# Side-chain swaps in a nanobody against a Bremerella DUF4259 protein

The surface this nanobody covers on its target, a DUF4259 domain-containing protein from Bremerella, combines a glutamate-rich helix with a neighboring histidine-bearing loop. All structures and outcomes here are computed, and none is measured.

Target sequence: MGSWGFGNFQNDAALDYVEGIADQVRSQLVHPDEIEDLLMLMAQVDMLRVLVEHCNARPPEEAELIALRDACLEIFDEEKEEFYSTPEDAAERRDIIAKTFCRFLKVRKDWD

Starting nanobody: EVQLVESGGGLVQAGGSLRLSCAASGSDLDPRLMGWYRQAPGKQRVVVASITSGGYPLYSNSVKGRFTISRDNAKNTVYLQMNSLKPEDTAVYYCWLVDEDDDSYWGQGTQVTVSS

Computed backbone of the complex, before any changes:
Amino acid sequence: MGSWGFGNFQNDAALDYVEGIADQVRSQLVHPDEIEDLLMLMAQVDMLRVLVEHCNARPPEEAELIALRDACLEIFDEEKEEFYSTPEDAAERRDIIAKTFCRFLKVRKDWD
Amino acid sequence: EVQLVESGGGLVQAGGSLRLSCAASGSDLDPRLMGWYRQAPGKQRVVVASITSGGYPLYSNSVKGRFTISRDNAKNTVYLQMNSLKPEDTAVYYCWLVDEDDDSYWGQGTQVTVSS
Repeated sequence: MGSWGFGNFQNDAALDYVEGIADQVRSQLVHPDEIEDLLMLMAQVDMLRVLVEHCNARPPEEAELIALRDACLEIFDEEKEEFYSTPEDAAERRDIIAKTFCRFLKVRKDWD
Repeated sequence: EVQLVESGGGLVQAGGSLRLSCAASGSDLDPRLMGWYRQAPGKQRVVVASITSGGYPLYSNSVKGRFTISRDNAKNTVYLQMNSLKPEDTAVYYCWLVDEDDDSYWGQGTQVTVSS
């Protein structure tokens, strides 16, 4: 069990713990069937990004993130009018979804 | 160049099972991701399941626990074992992959019909 610094994530025990949490979140991810699925899914995706960016967890494969992003945006665009009362609210939420994946893909690229 | 050959679709009674197969062929093909979409009548096409080259699966809520995706990397073949089928699973199922260059390829689709 090794350490390479004094930071809270600069040792093998902390990384093993973080990977366990990340694995649990990954196991709960789903491909969305309907817009309501995005409520929990986007929180899970952003939590994984935090674990990767700030806690040194291993990210998902790039192709997996791209496929998930595309599935989320397709479901959102198809069903947004049934879920959001104004186009302005839908546009704001869409922007947050897109930016969340954009940030995660950048974090993934830096991790390589 | 890249060809996707699907098999295993058909008509089945509710509660039954089907196994879909899709063999991918092509020069230097090394798919990063393989999976299945479906399109039910009057609905948009959605991802049902995907599996990374390392074998990590991801499912939609509607099929999780009933469908199992697997792949044989040596044969570039992906499988979808569909158990406890429901009329709601009636759709055209499309094989899909993403190669190492991030190019996507789709099969022509195979009909699955689940009667009540």

Numbering is sequential along each chain, without an antibody scheme. Every swap is in the binder, and the starting design is the initial running best.

## 1. L33->E

The entry for L33->E reads: predicted binding greatly impaired. The CDR1 leucine packs against the target's A63, whereas the glutamate variant has no reliable pose. A carboxylate probably suits neither that methyl group nor the acidic residues flanking it.

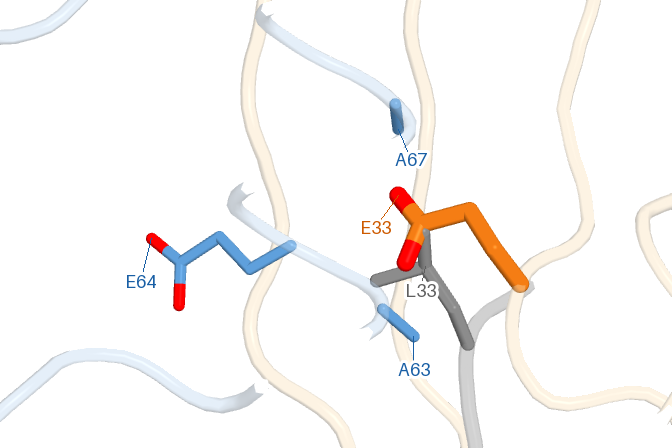
L33->E near target A63, E64 and A67, with the old side chain gray, the new one orange and target residues blue. In every panel, a dashed line is a polar contact in that particular model; a bond that most other predictions lack is treated as absent in the text.

## 2. R32->H/L58->D/Y59->S

The binder carrying R32->H/L58->D/Y59->S is predicted to fall far short of the running best. R32 in CDR1 forms a salt bridge with target E62. In CDR2, L58 rests on target L29, V30 and H31, and Y59 hydrogen-bonds to H31, backbone to backbone. The variant cannot be placed confidently. Putting charge into the leucine's largely nonpolar seat is a plausible cause, though the swaps cannot be separated.

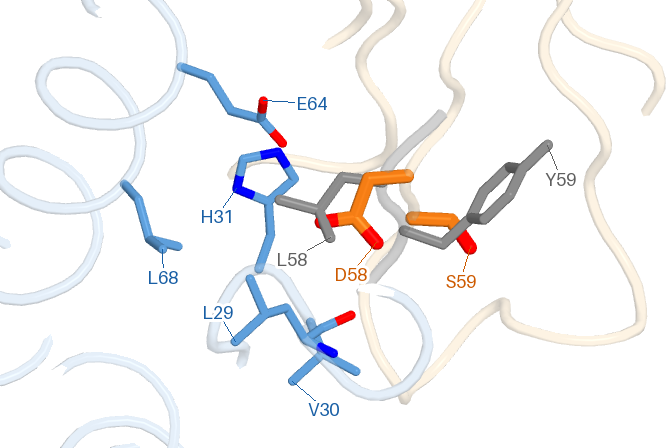
L58->D/Y59->S overlaid on the earlier pose, near target L29, V30 and H31.

## 3. S50->Q/T52->Y/Y59->M

As I read the prediction, S50->Q/T52->Y/Y59->M is a large loss for binding. In CDR2, S50 hydrogen-bonds to target H31 and T52 lies against target E61. No dependable pose emerges after the swaps. Both small residues become bulkier, so crowding is possible, but the methionine may also contribute.

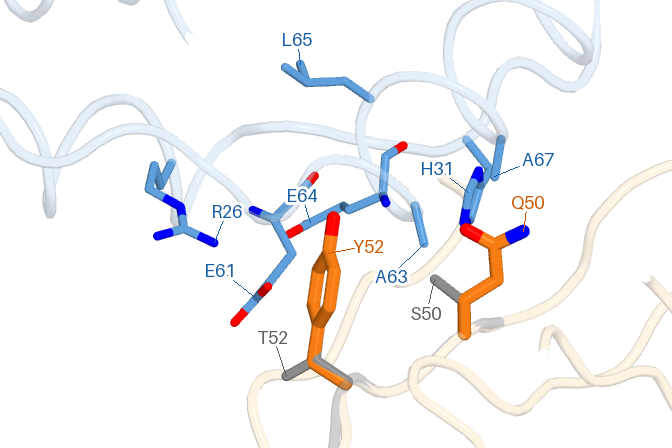
S50->Q/T52->Y overlaid on the earlier pose, near target H31, E61 and E64.

## 4. L33->R/L58->Y/Y59->N

Taken as a set, L33->R/L58->Y/Y59->N is expected to bind far less tightly than the running best. Both leucines make packing contacts, L33 with the target's helix and L58 with its loop. With a long cation and a broad ring in their places, the pose is unresolved. Adding positive charge near an acidic surface is evidently not enough here.

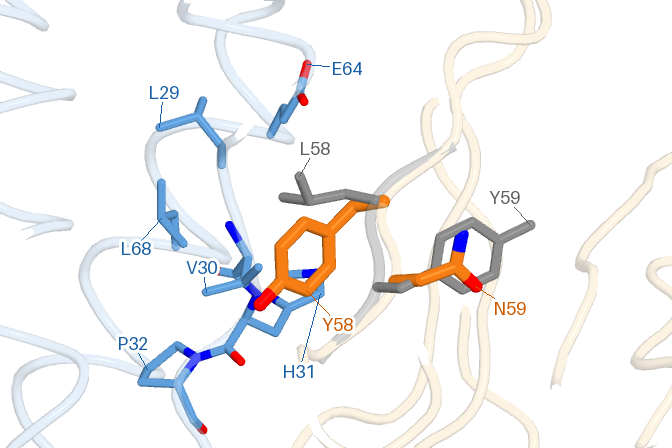
L58->Y/Y59->N overlaid on the earlier pose, near target L29, V30 and H31.

## 5. D28->G/L33->I/Y56->H

Introduce D28->G/L33->I/Y56->H and predicted binding improves, making this the running best. Position 28 in CDR1 has no steady contact either way, and I33 keeps the packing on target A63. In CDR2, Y56 hydrogen-bonds to the backbone of target R26 and S27, while H56 bonds to target E61 instead.

Elsewhere, binder Y37 gains a hydrogen bond to target E74, and L58 reaches target L68. Binder R32 and W96 lose their packing on target A63 and A67, respectively, and binder D102 no longer sits near the like-charged target E62. Histidine's pairing with a carboxylate may help, but this trial cannot apportion credit.

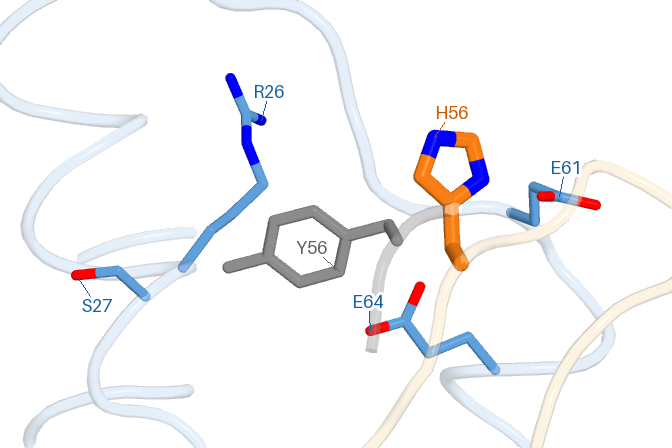
Y56->H near target R26, S27, E61 and E64.

## 6. T52->K

For variant T52->K, predicted affinity is far lower than for the running best. The threonine now hydrogen-bonds to target E61 and packs against E61 and E64. Lysine offers the complementary charge, yet yields no trustworthy pose. I infer that a compact fit matters more here than charge.

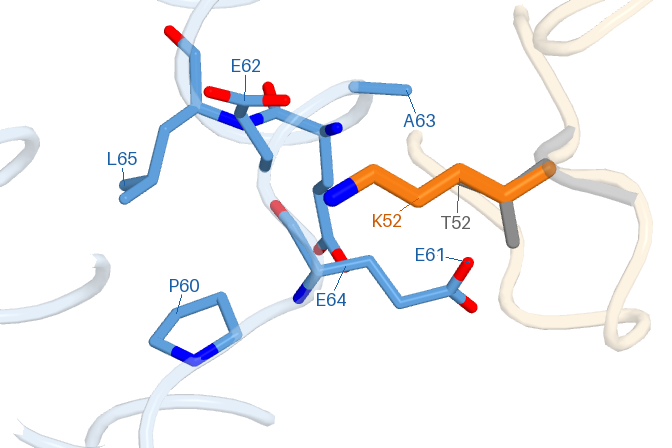
T52->K overlaid on the earlier pose, near target E61, E62 and E64.

## 7. P57->A

The verdict on P57->A is a predicted improvement, and it joins the running best. Neither residue at this CDR2 position touches the target steadily, and binder L58 loses its contact with target L68. The contacts do not explain the gain. Removing proline's ring might let the backbone settle better between H56 and L58.

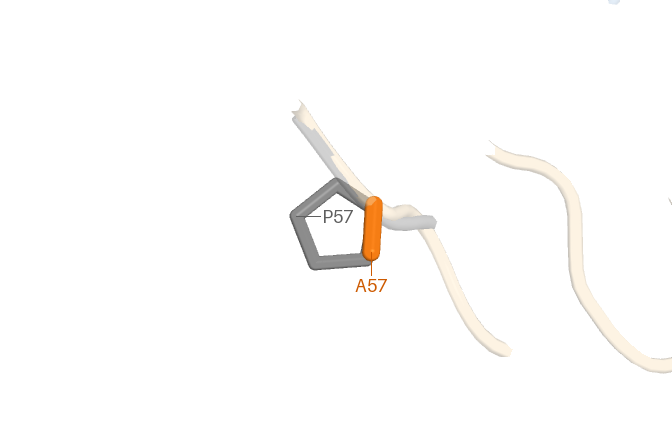
P57->A, with no target residue close enough to be drawn.

## 8. T52->S

The binder carrying T52->S underperforms the running best in predicted binding. Serine keeps the hydrogen bond to target E61 and the packing on E64, but no longer packs on E61. Binder L58 also loses contact with E64. Threonine's methyl group seems to fill useful space, so this position can be too small as well as too large.

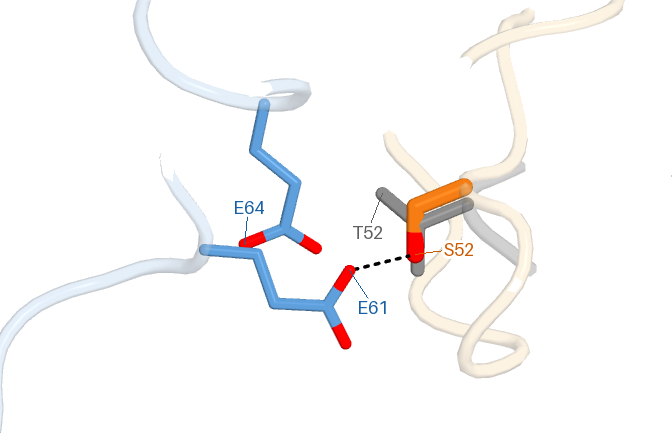
T52->S beside target E61 and E64.

## 9. R32->L/G54->R/L58->R

The way I see it, R32->L/G54->R/L58->R is a large predicted loss. In the running best, R32 pairs with target E62, G54 in CDR2 grazes target E61, and L58 nestles against target L29, H31 and E64. The variant has no credible pose. Losing the ion pair or fitting in either arginine could be responsible.

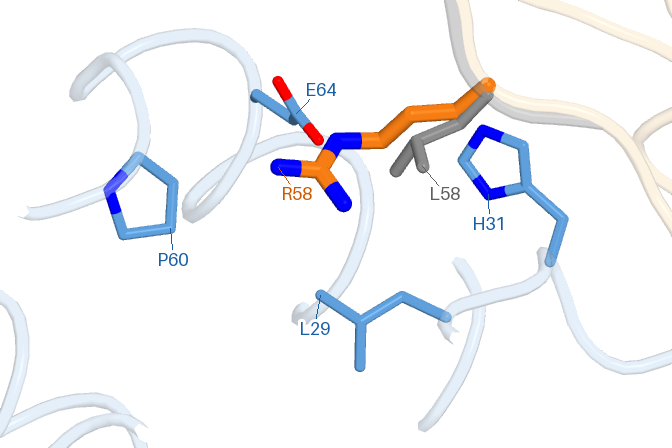
L58->R overlaid on the earlier pose, near target L29, H31 and E64.

## 10. R32->H/L58->Y/Y59->L

Taken together, R32->H/L58->Y/Y59->L is expected to weaken binding greatly. The swaps alter the binder's partners for target E62, the L29/H31/E64 patch and the H31 backbone, and the pose becomes uncertain. Leucine at 59 could in principle keep a backbone bond, so I suspect the other two swaps more, without being able to isolate either.

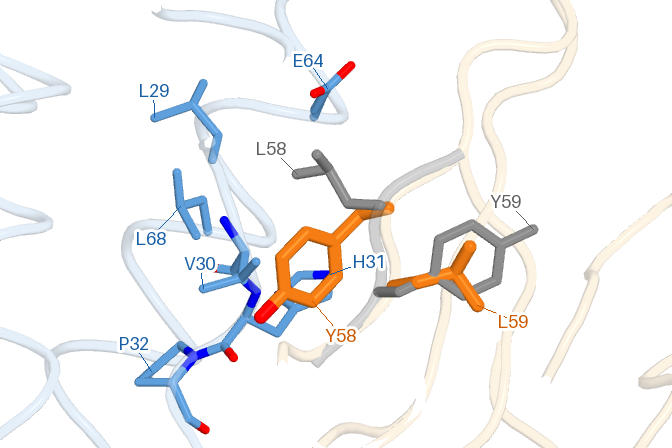
L58->Y/Y59->L overlaid on the earlier pose, near target L29, H31 and E64.

## 11. D30->I

Introduce D30->I and what you get is a decline in predicted binding. This CDR1 position makes no steady target contact before or after, and binder H56 even gains a hydrogen bond to target E61. The contacts leave the decline unexplained. Aspartate may support the loop's shape or simply tolerate solvent better.

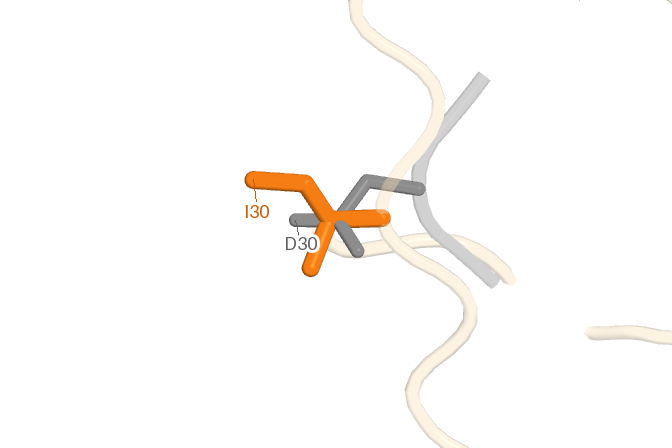
D30->I, with no target residue near enough to be drawn.

## 12. H56->Y

Variant H56->Y has far lower predicted affinity than the running best. The histidine at this stage packs on target E64 and hydrogen-bonds to it. Tyrosine keeps the packing but trades that bond for one to the backbone of target R26, against which it also rests. This lone reversal supports a role for histidine in trial 5, probably because the shorter ring places a donor beside the helix's glutamates.

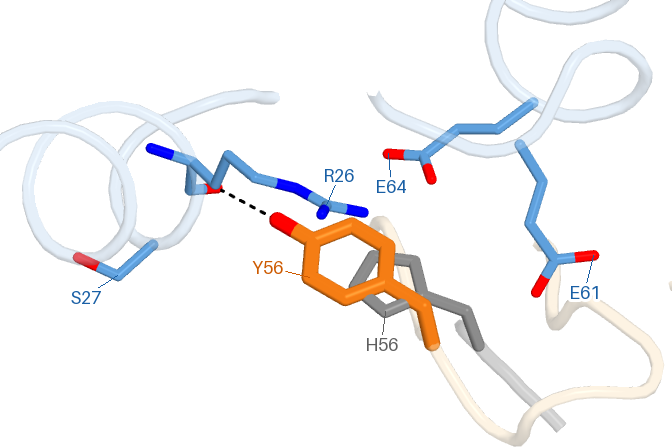
H56->Y near target R26, S27, E61 and E64.

## 13. Y59->F/V98->Y/D102->S

The entry for Y59->F/V98->Y/D102->S reads: improved predicted binding, and a new running best. F59 preserves the backbone bond to target H31. In CDR3, V98 and D102 have no steady contacts, whereas Y98 packs on target I66 and A67 and hydrogen-bonds to D70, and S102 brushes I66.

Binder I33 adds packing on target E64 and W96 regains target A67, while R32 loses its salt bridge. Tyrosine offers a ring for the nonpolar patch and a hydroxyl for its acidic edge. That is an attractive explanation, but removing a negative charge at 102 or the hydroxyl at 59 may also help.

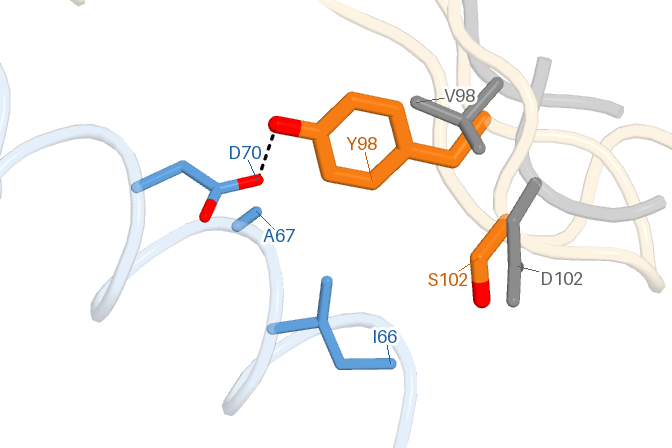
V98->Y/D102->S beside target I66, A67 and D70.

## 14. L58->S

The binder carrying L58->S is predicted to trail the running best by a wide margin. Leucine spans target L29, H31 and E64, linking loop and helix, and with serine no convincing pose remains. Serine is probably too small and polar to fill that space. This single swap also makes position 58 a stronger suspect in trials 2, 4, 9 and 10.

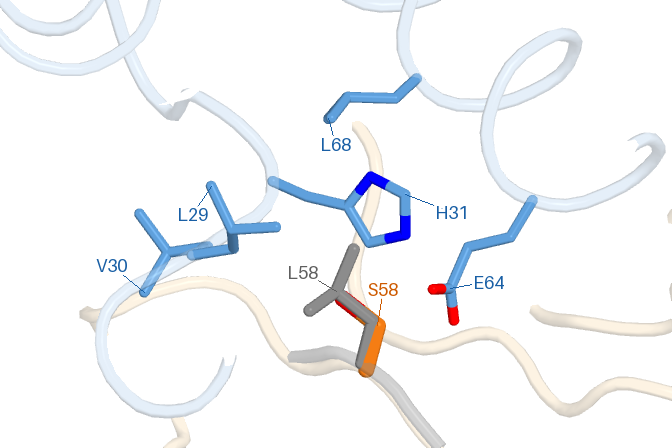
L58->S overlaid on the earlier pose, near target L29, H31 and E64.

## 15. S53->K/G54->H/F59->W

I read S53->K/G54->H/F59->W as a large loss in modelled binding. S53 and G54 only skim target E61, while F59 bonds to the target H31 backbone. All three grow, and the variant cannot be positioned reliably. Added bulk may distort CDR2, though no single swap can be blamed.

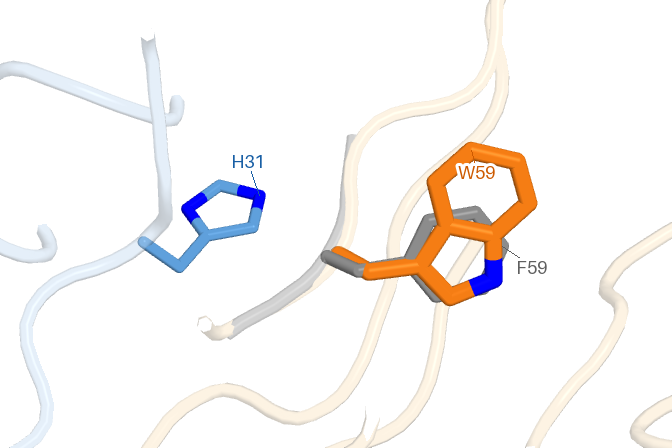
F59->W overlaid on the earlier pose, beside target H31.

## 16. G54->R

Taken alone, G54->R is expected to bind far less tightly than the running best. Arginine packs on target E61, which glycine scarcely reaches, but forms no salt bridge, and binder I33 loses its packing on target E64. These small contact changes hardly explain so large a drop. The CDR2 turn may need glycine's backbone freedom, consistent with trials 9 and 15.

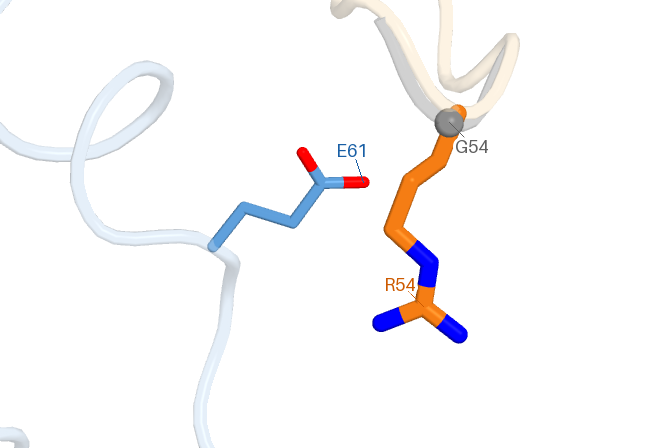
G54->R beside target E61.

## The resulting design

The overall best comes from trial 13 and carries D28->G/L33->I/Y56->H/P57->A/Y59->F/V98->Y/D102->S. It is predicted to bind far better than the start, with moderate confidence in the modelled interface.

Final nanobody: EVQLVESGGGLVQAGGSLRLSCAASGSGLDPRIMGWYRQAPGKQRVVVASITSGGHALFSNSVKGRFTISRDNAKNTVYLQMNSLKPEDTAVYYCWLYDEDSDSYWGQGTQVTVSS

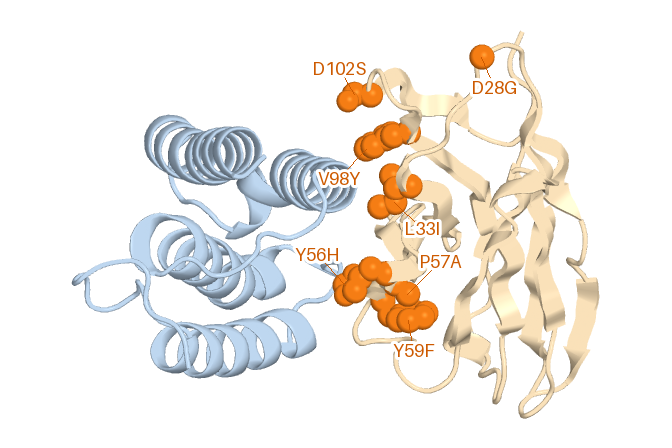
The whole final complex, with the target pale blue, the binder pale orange and side chains that differ from the start as orange spheres.

## What this target wants

The predictions favor a closely fitted CDR2: leucine at 58 between the target's loop and helix, threonine at 52 against target E61 and E64, histidine at 56 as a hydrogen-bond partner for the glutamates, and glycine at 54. Binder S50 and the backbone of residue 59 hold target H31. Alanine is preferred over proline at 57, and aspartate over isoleucine at 30, though neither position makes a steady contact.

Along the helix, the favored design places an aliphatic residue at 33 on target A63, with W96 and Y98 over target A67 and the tyrosine reaching D70. The I33 and Y98 swaps were tested only alongside others. Framework contacts, never varied here, complete the interface: binder Y37 and Q44 to V46 meet the target's E74 to E79 stretch, while V47, S60 to S62 and K64 meet the loop region.

The predictions argue against charge at 33, replacing L58, resizing T52, restoring tyrosine at 56 or adding a side chain at 54. Despite the acidic surface, every variant introducing lysine or arginine fares far worse in the models, which favor well-fitted packing and neutral hydrogen-bond donors.